User: The target is lipoprotein-releasing system ATP-binding protein LolD 1 from Rhodopseudomonas palustris.

Target sequence: MADVLKLDGIRKSYNVGTPVETEVLHGIDLTMQRGDFLALMGPSGSGKSTLLNIIGLLDRPTGGRLLINGEDTGQLSDSALTHLRGHAIGFVFQYHYLISAFTARENVMMPMLVDRGRPDAAMEKRADELLDRVGLSRWRNNSATNMSGGQQQRVAVARALAMDPDLVLADEPTGNLDTKSANDVFELMRQINRERGTTFLLVTHNDDLAERCDRIVRVVDGKIAG

Starting minibinder: MLTEEQLREIYAFFAKLSGKPEDFLNSKSLEDFEELLDEEELERLDDLVEWAEEIVERRQEEEEEEQ

A model of the two together, with the target as the first chain:
């Protein structure tokens, strides 16, 4: 069975070919299998954000290989890469980025609309199923402004699942929440992982949450540390 | 009709999803942000904005019919 994510010697440099050329990632090796729930940690300036952008297919490496489900992303055109990103990668951000004019359902539908251009009944049904999965069936028609911060983040989790991704990248997904809400959202993601086999890469500085993941990967000075 | 705040929310989400500098929107016009986008990205952003406008219009019509 192919790895969901494989980084093979990933390097990233900025300002290539100039006097200020700087390498930020110095050969990253990382493998994730379907169903993994992995914590990624590292101090400010470690290259962690650069690594997340590469894994999220938002930026290209300057060296090495990045494979999603065994497919070498370096072989893809920009258009094919954009398509792969929309289908293979779900995103949960620290701030929820919900559209205040939209209901919870409409927010969950956004990635499907970006992919397909026009809403339809299948998208609405999918959004309702996902909202049920995150415990928000009764709030599907609530506007984002009529929901708690924890509920808003649960909507963001549902939205990340809209395209049935192979990997969910969660960047400090509980960082703006109080302790109780943070634990509730973390447990939601963990429940989805256990019950549906969804693969998660969780970026956090919270040691307690990281220790509850399957494993911890640490990035220091552009390298995986021990 | 979308307010400027609503439109900036949509652009901020799109920026975040597309890996564009989100803080660009705090100091630059929406038109300046659009110059960062290729044709496909601009099309998708336009689709999202159009859908949002349809939602707001539909909701206003429903409120008027209930009165």
């Amino acid at each position: 069975m192919a790895d969901v994510l494989k980084l093979d010697g990933i390097r990233k440099s900025y300002n290539v070919g100039t006097p200020v050329e700087t390498e930020v990632l110095h050969g990253i090796d990382l493998t994730m299998q379907r169903g993994d729930f992995l914590a990624l940690m590292g101090p400010s300036g470690s290259g962690k954000s650069t690594l997340l952008n590469i894994i999220g297919l938002l930026d290209r490496p300057t060296g090495g290989r990045l494979l999603i489900n065994g497919e070498d992303t370096g072989q893809l055109s920009d258009s094919a890469l954009t398509h792969l990103r929309g289908h293979a990668i779900g995103f949960v951000f620290q701030y929820h980025y919900l559209i205040s004019a939209f209901t919870a359902r409409e927010n969950v539908m956004m990635p499907m609309l970006v992919d397909r251009g026009r809403p339809d009944a299948a998208m609405e049904k999918r959004a309702d199923e996902l909202l049920d999965r995150v415990g928000l069936s009764r709030w599907r028609n609530n506007s984002a402004t009529n929901m708690s911060g924890g509920q808003q983040q649960r909507v963001a989790v549902a939205r990340a699942l809209a395209m049935d991704p192979d990997l969910v990248l969660a960047d400090e997904p509980t960082g703006n929440l109080d302790t109780k809400s943070a634990n509730d959202v973390f447990e939601l993601m963990r429940q989805i992982n256990r019950e549906r086999g969804t693969t998660f890469l969780l970026v956090t500085h919270n040691d307690d949450l990281a220790e509850r993941c399957d494993r911890i990967v640490r990035v220091v000075d552009g390298k995986i540390a021990g | 009709m979308l307010t400027e705040e609503q439109l900036r929310e949509i652009y901020a989400f799109f920026a975040k999803l597309s890996g564009k500098p989100e803080d660009f929107l705090n100091s630059k016009s929406l038109e300046d942000f659009e110059e960062l986008l290729d044709e496909e990205e601009l099309e998708r952003l336009d689709d999202l904005v159009e859908w949002a406008e349809e939602i707001v219009e539909r909701r206003q019509e429903e409120e008027e019919e209930e009165q």

All structures and binding effects here are computed rather than measured.

What does L17Q+S27A+W51Y do?

Expert: Binder L17 contacts target F91, S27 has no steady partner, and W51 spans target F102, E106, M109, M110, L113 and P119. The design is predicted to be neutral, so the start remains the current lead. Q17 only grazes the target and Y51 keeps F102, L113 and P119; gains elsewhere, including binder F14 against target V114, may compensate.

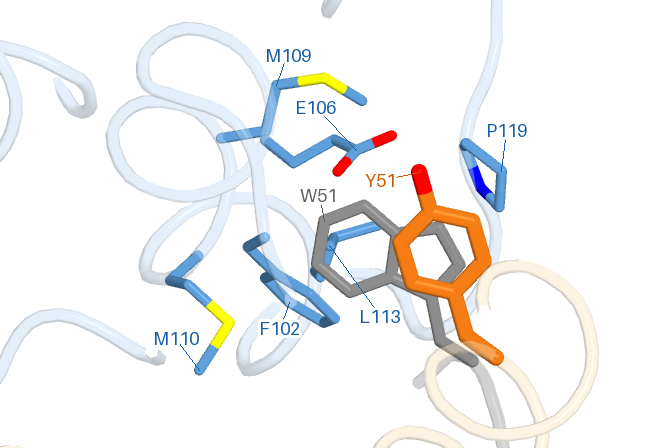
W51Y near target F102, M110 and L113, with the old side chain gray, the new orange and target residues blue. Here and below, any dashes link polar atoms that lie close in one sampled model; the text counts only contacts that most of the models share.

User: And L17Q+W51Y+I55V?

Expert: The first two replacements recur, and binder I55 touches target F102 and E106. Predicted affinity is slightly higher, making this the current lead. V55 keeps both partners, Y51 sits as before, and binder Q17 and F13 meet target P111 and V114. Helix 1 may fit better, though no replacement is isolated.

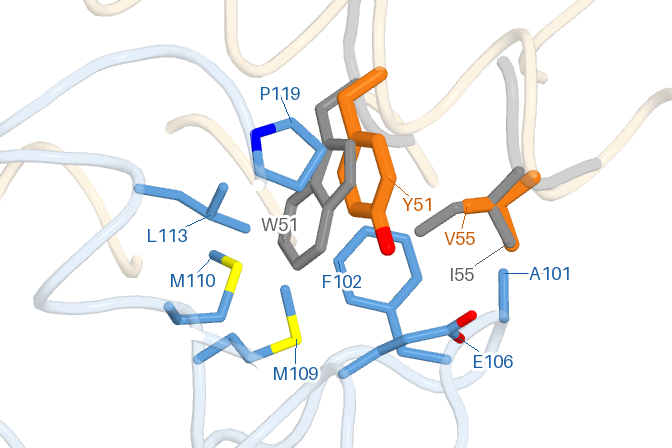
W51Y and I55V near target F102, E106 and L113.

User: What about A12L+E22I+D47F?

Expert: Binder A12 has no steady partner, E22 touches target Y97, and D47 meets target G117. Predicted binding is about unchanged. L12 reaches Y97 as I22 leaves it, and F47 covers target G117, R118 and P119. Lost contacts with target P111 and V114 may offset this.

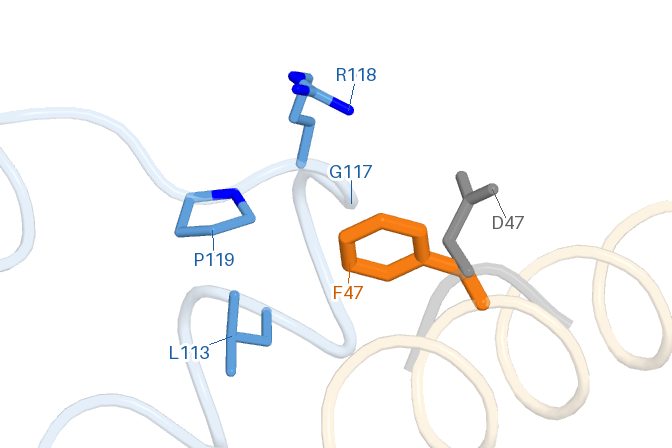
D47F beside target G117, R118 and P119.

User: And A12L+E22I+R44K?

Expert: The first two are repeated, while binder R44 skims target V114 through G117. This too is computed to be neutral. K44 hydrogen-bonds to the target D115 backbone, apparently adding little, and L12 again takes over target Y97.

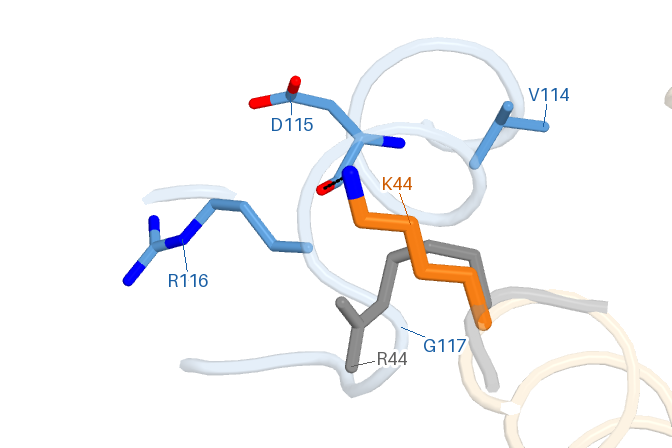
R44K near target V114 and D115.

User: How does D32E+R44K+D47L+R59K fare?

Expert: Binder D32 lacks steady contacts, R44 and D47 lie by target G117, and R59 bonds to target A101 and E106. The set is predicted to diminish binding. K59 keeps both bonds, while K44 and L47 make only glancing contact. Binder F13 and F14 lose target V114, which may contribute, but the cause is unclear.

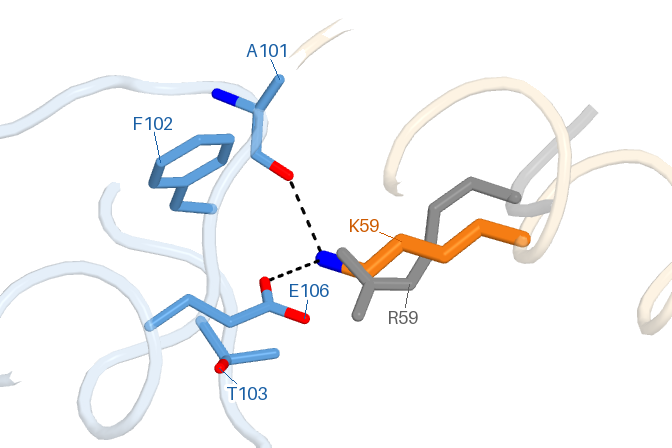
R59K beside target A101 and E106.

User: What happens with E9Y+L48M?

Expert: Binder E9 hydrogen-bonds to the backbone and side chain of target S100, and L48 rests against target M110 and L113. Predicted affinity is far lower. M48 meets target M110 and V114, but Y9 loses the S100 bonds. A carboxylate can accept both at once, so its removal is a plausible cause.

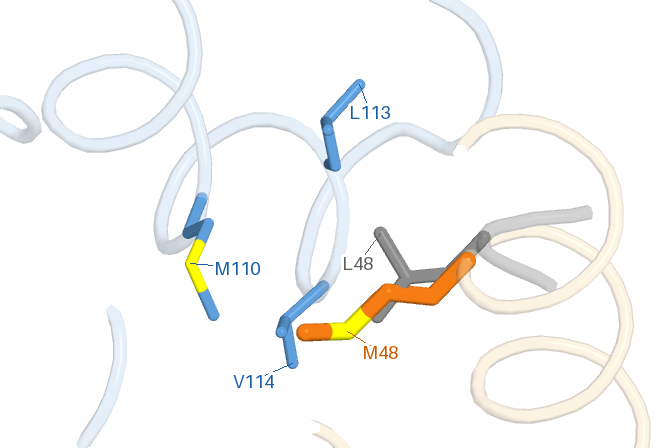
L48M among target M110, L113 and V114.

User: And E9T+E41H+E54Y+R58W?

Expert: Binder E9 holds target S100, E41 brushes target T82, and E54 and R58 form salt bridges with target R118 and E106, respectively. The design is computed to be strongly unfavorable. T9 touches target Y97 and I99 instead, H41 changes little, and both aromatics lack steady partners. The lost polar pairings probably matter.

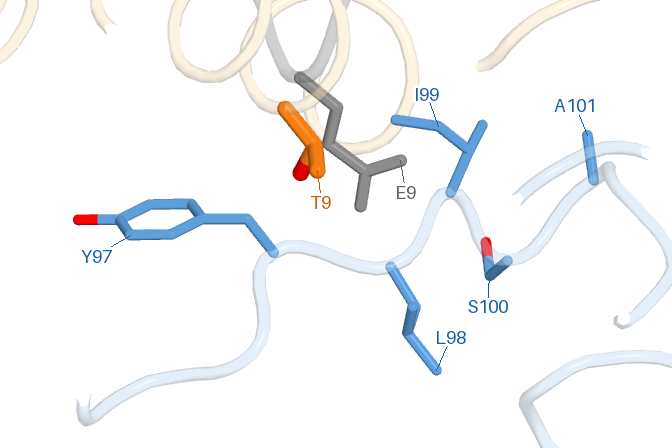
E9T near target Y97, I99 and S100.

User: What about I10Y+E50D+V55L?

Expert: Binder I10 touches target I99, E50 pairs with target R118, and V55 meets target F102 and E106. By the model, this is much less likely to bind. Y10 extends to target F102 and M110, the shorter D50 loses its salt bridge, and L55 keeps its partners. Binder L48 loses M110 and Y51 loses F102, suggesting that the new ring crowds them.

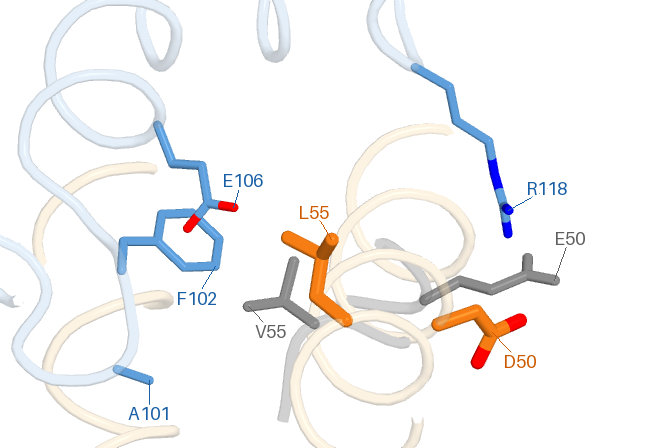
V55L and E50D near target F102, E106 and R118.

User: And K16M+Q17S+R44K?

Expert: Binder K16 lies against target F93 and Y97, Q17 against target P111 and V114, and R44 grazes V114. The predicted effect is neutral. M16 keeps both aromatic partners, suggesting that the charge is dispensable. S17 makes a backbone hydrogen bond with target R85, and K44 stays peripheral.

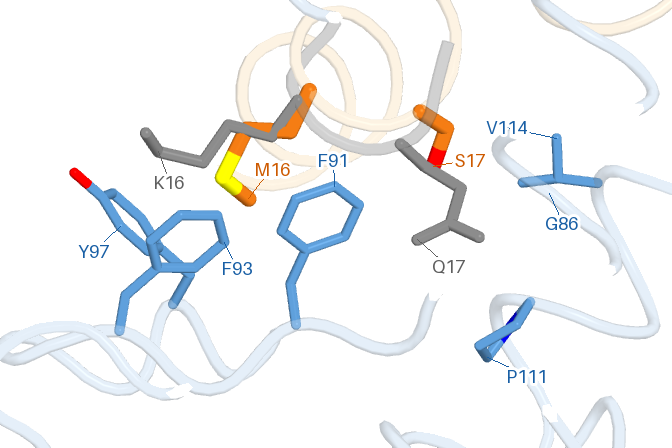
K16M and Q17S near target F93, Y97 and V114.

User: What does K16I+L25Q+D47F+E53N do?

Expert: Binder K16 touches target F93 and Y97, and D47 target G117; binder L25 and E53 have no steady partners. The combination is predicted to boost binding and becomes the current lead. I16 keeps both rings, F47 adds target R118 and P119, and binder P21 reaches target L58. Nonpolar side chains may suit these patches, although D47F also appears in a neutral design and no single replacement can be credited.

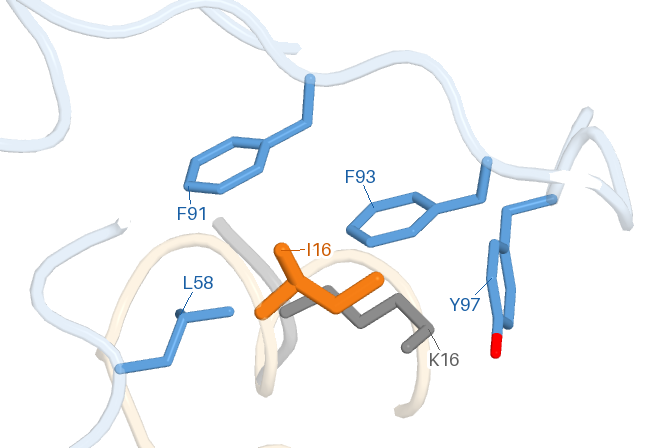
K16I near target L58, F93 and Y97.

User: And L7K+E41Q?

Expert: Neither binder residue steadily touches the target. Predicted affinity stays about level. The new side chains also lack partners, which probably explains it.

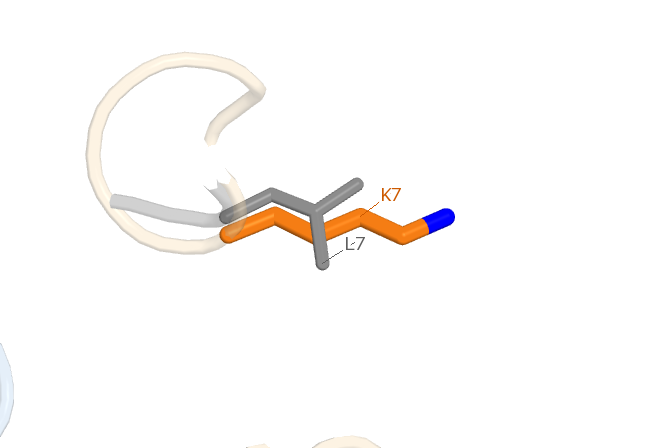
L7K, with no target residue close enough to draw.

User: How about E22I+N26R+E35K+A52G?

Expert: Binder A52 sits against target F102, while the others make little or no contact. The design is predicted to be deleterious. G52 scarcely reaches F102, and the rest find no partners. Glycine removes a methyl group and tends to destabilize helices, so it is the likeliest cause.

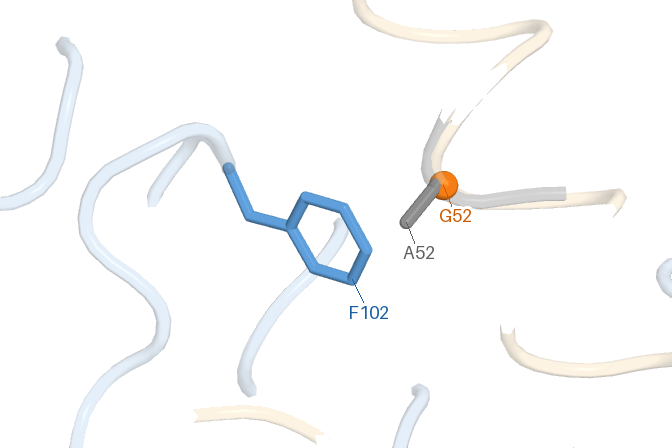
A52G beside target F102.

User: And F14I+R44K?

Expert: Binder F14 touches target V114, and R44 hydrogen-bonds to its backbone. The pair is computed to be neutral. I14 largely withdraws while K44 rests against V114 without the bond, suggesting a tolerant edge.

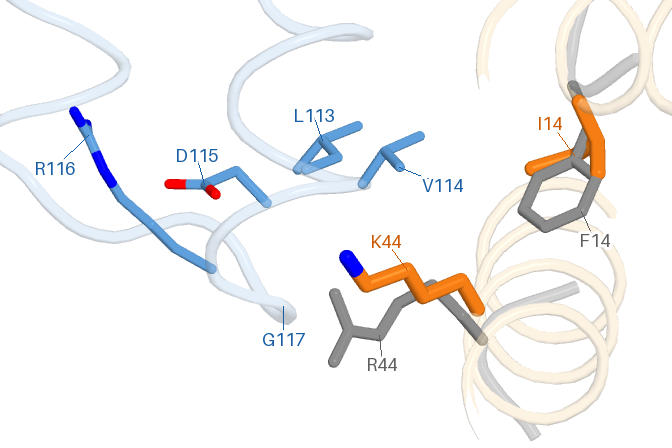
R44K and F14I around target V114.

User: What about Q6E+R58K+R59K?

Expert: Binder Q6 and R59 contact target A101, and both arginines pair with target E106. Modelled binding hardly moves. E6 and K59 preserve their contacts while K58 loses its salt bridge, so the one from position 59 may suffice.

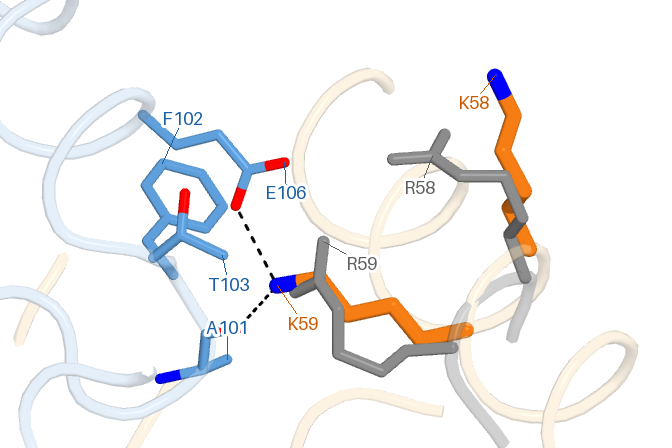
R59K and R58K near target A101 and E106.

User: And I16Y+Q17Y+F47D+V55L?

Expert: Binder I16 touches target F93 and Y97, Q17 target R85 and V114, F47 target G117 through P119, and V55 target F102 and E106. The set is predicted to be neutral. Y16 trades Y97 for target L58, Y17 adds target T82, and L55 keeps its partners. Binder D47 and E50 pair with target R118, perhaps making up for the lost ring. Since V55L is tolerated here, I10Y or E50D more likely explains the earlier drop.

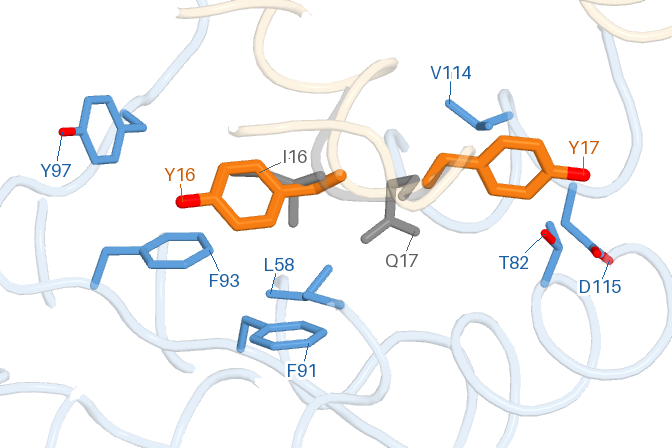
Q17Y and I16Y near target L58, T82, F93 and V114.

User: What does E5Q+R44K do?

Expert: Binder E5 has no steady partner, and R44 bonds to the target V114 backbone. This is computed to be slightly favorable and becomes the current lead. Q5 remains uninvolved, while K44 keeps the bond and, with binder L48, settles against V114. That snugger fit may help, but earlier designs with R44K show no gain, so it cannot take the credit alone.

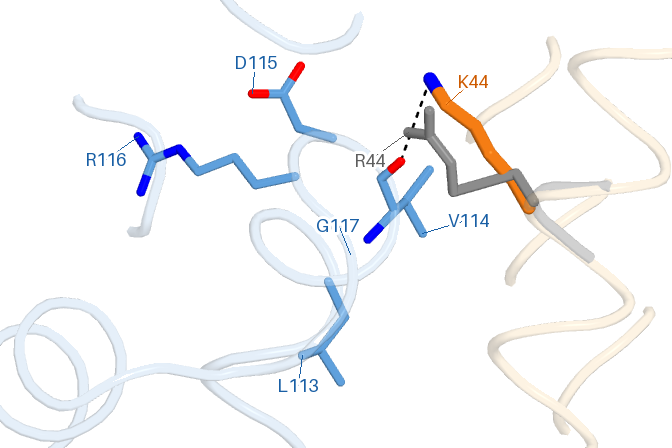
R44K near target L113, V114 and D115.

User: And D23E+F47L?

Expert: Binder D23 lacks steady contacts, and F47 touches target G117 and R118. Predicted affinity is essentially unchanged. E23 finds no partner and L47 keeps only G117, while binder E50 pairs with R118, possibly compensating.

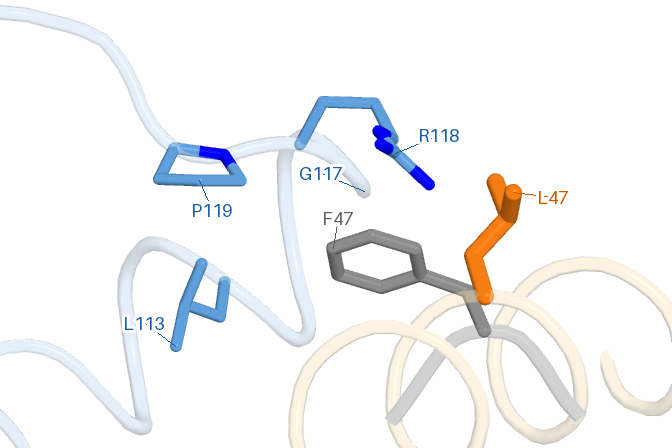
F47L beside target G117 and R118.

User: Which design is best overall, and what does this target want?

Expert: The current lead, carrying E5Q+K16I+L17Q+L25Q+R44K+D47F+W51Y+E53N+I55V, is predicted to bind far better than the start, with a confidently modelled interface.

Final sequence: MLTEQQLREIYAFFAIQSGKPEDFQNSKSLEDFEELLDEEELEKLDFLVEYANEVVERRQEEEEEEQ

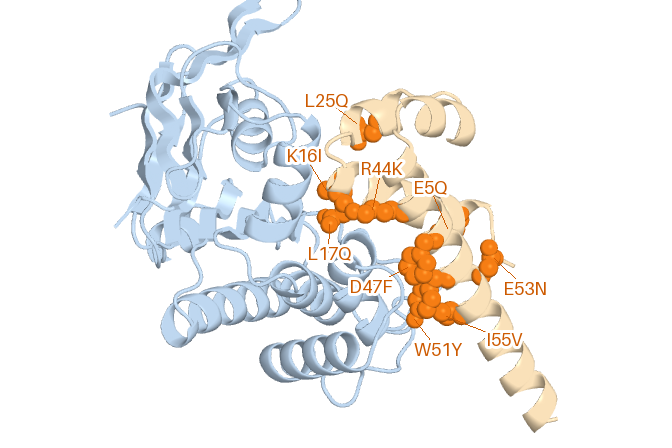
The final complex, with the target pale blue, the binder pale orange and side chains that differ from the start as orange spheres.

The predictions favor a nonpolar face built from binder helices 1 and 4, though combined replacements leave individual roles inferred. On helix 1, I10 meets target I99, F13 target M110 and P111, and I16 target F93 and Y97. On helix 4, L48 covers target M110, L113 and V114, while aromatic Y51 and compact A52 and V55 surround target F102.

Around that face, they favor glutamate at binder position 9 for target S100, a positive residue at 59 for target E106, and an acidic side chain near target R118. Binder positions 16, 17, 44 and 47 tolerate alternatives. The predictions argue against losing the hydrogen bonds of binder E9, placing a bulky ring at 10 or glycine at 52, and removing several salt bridges together.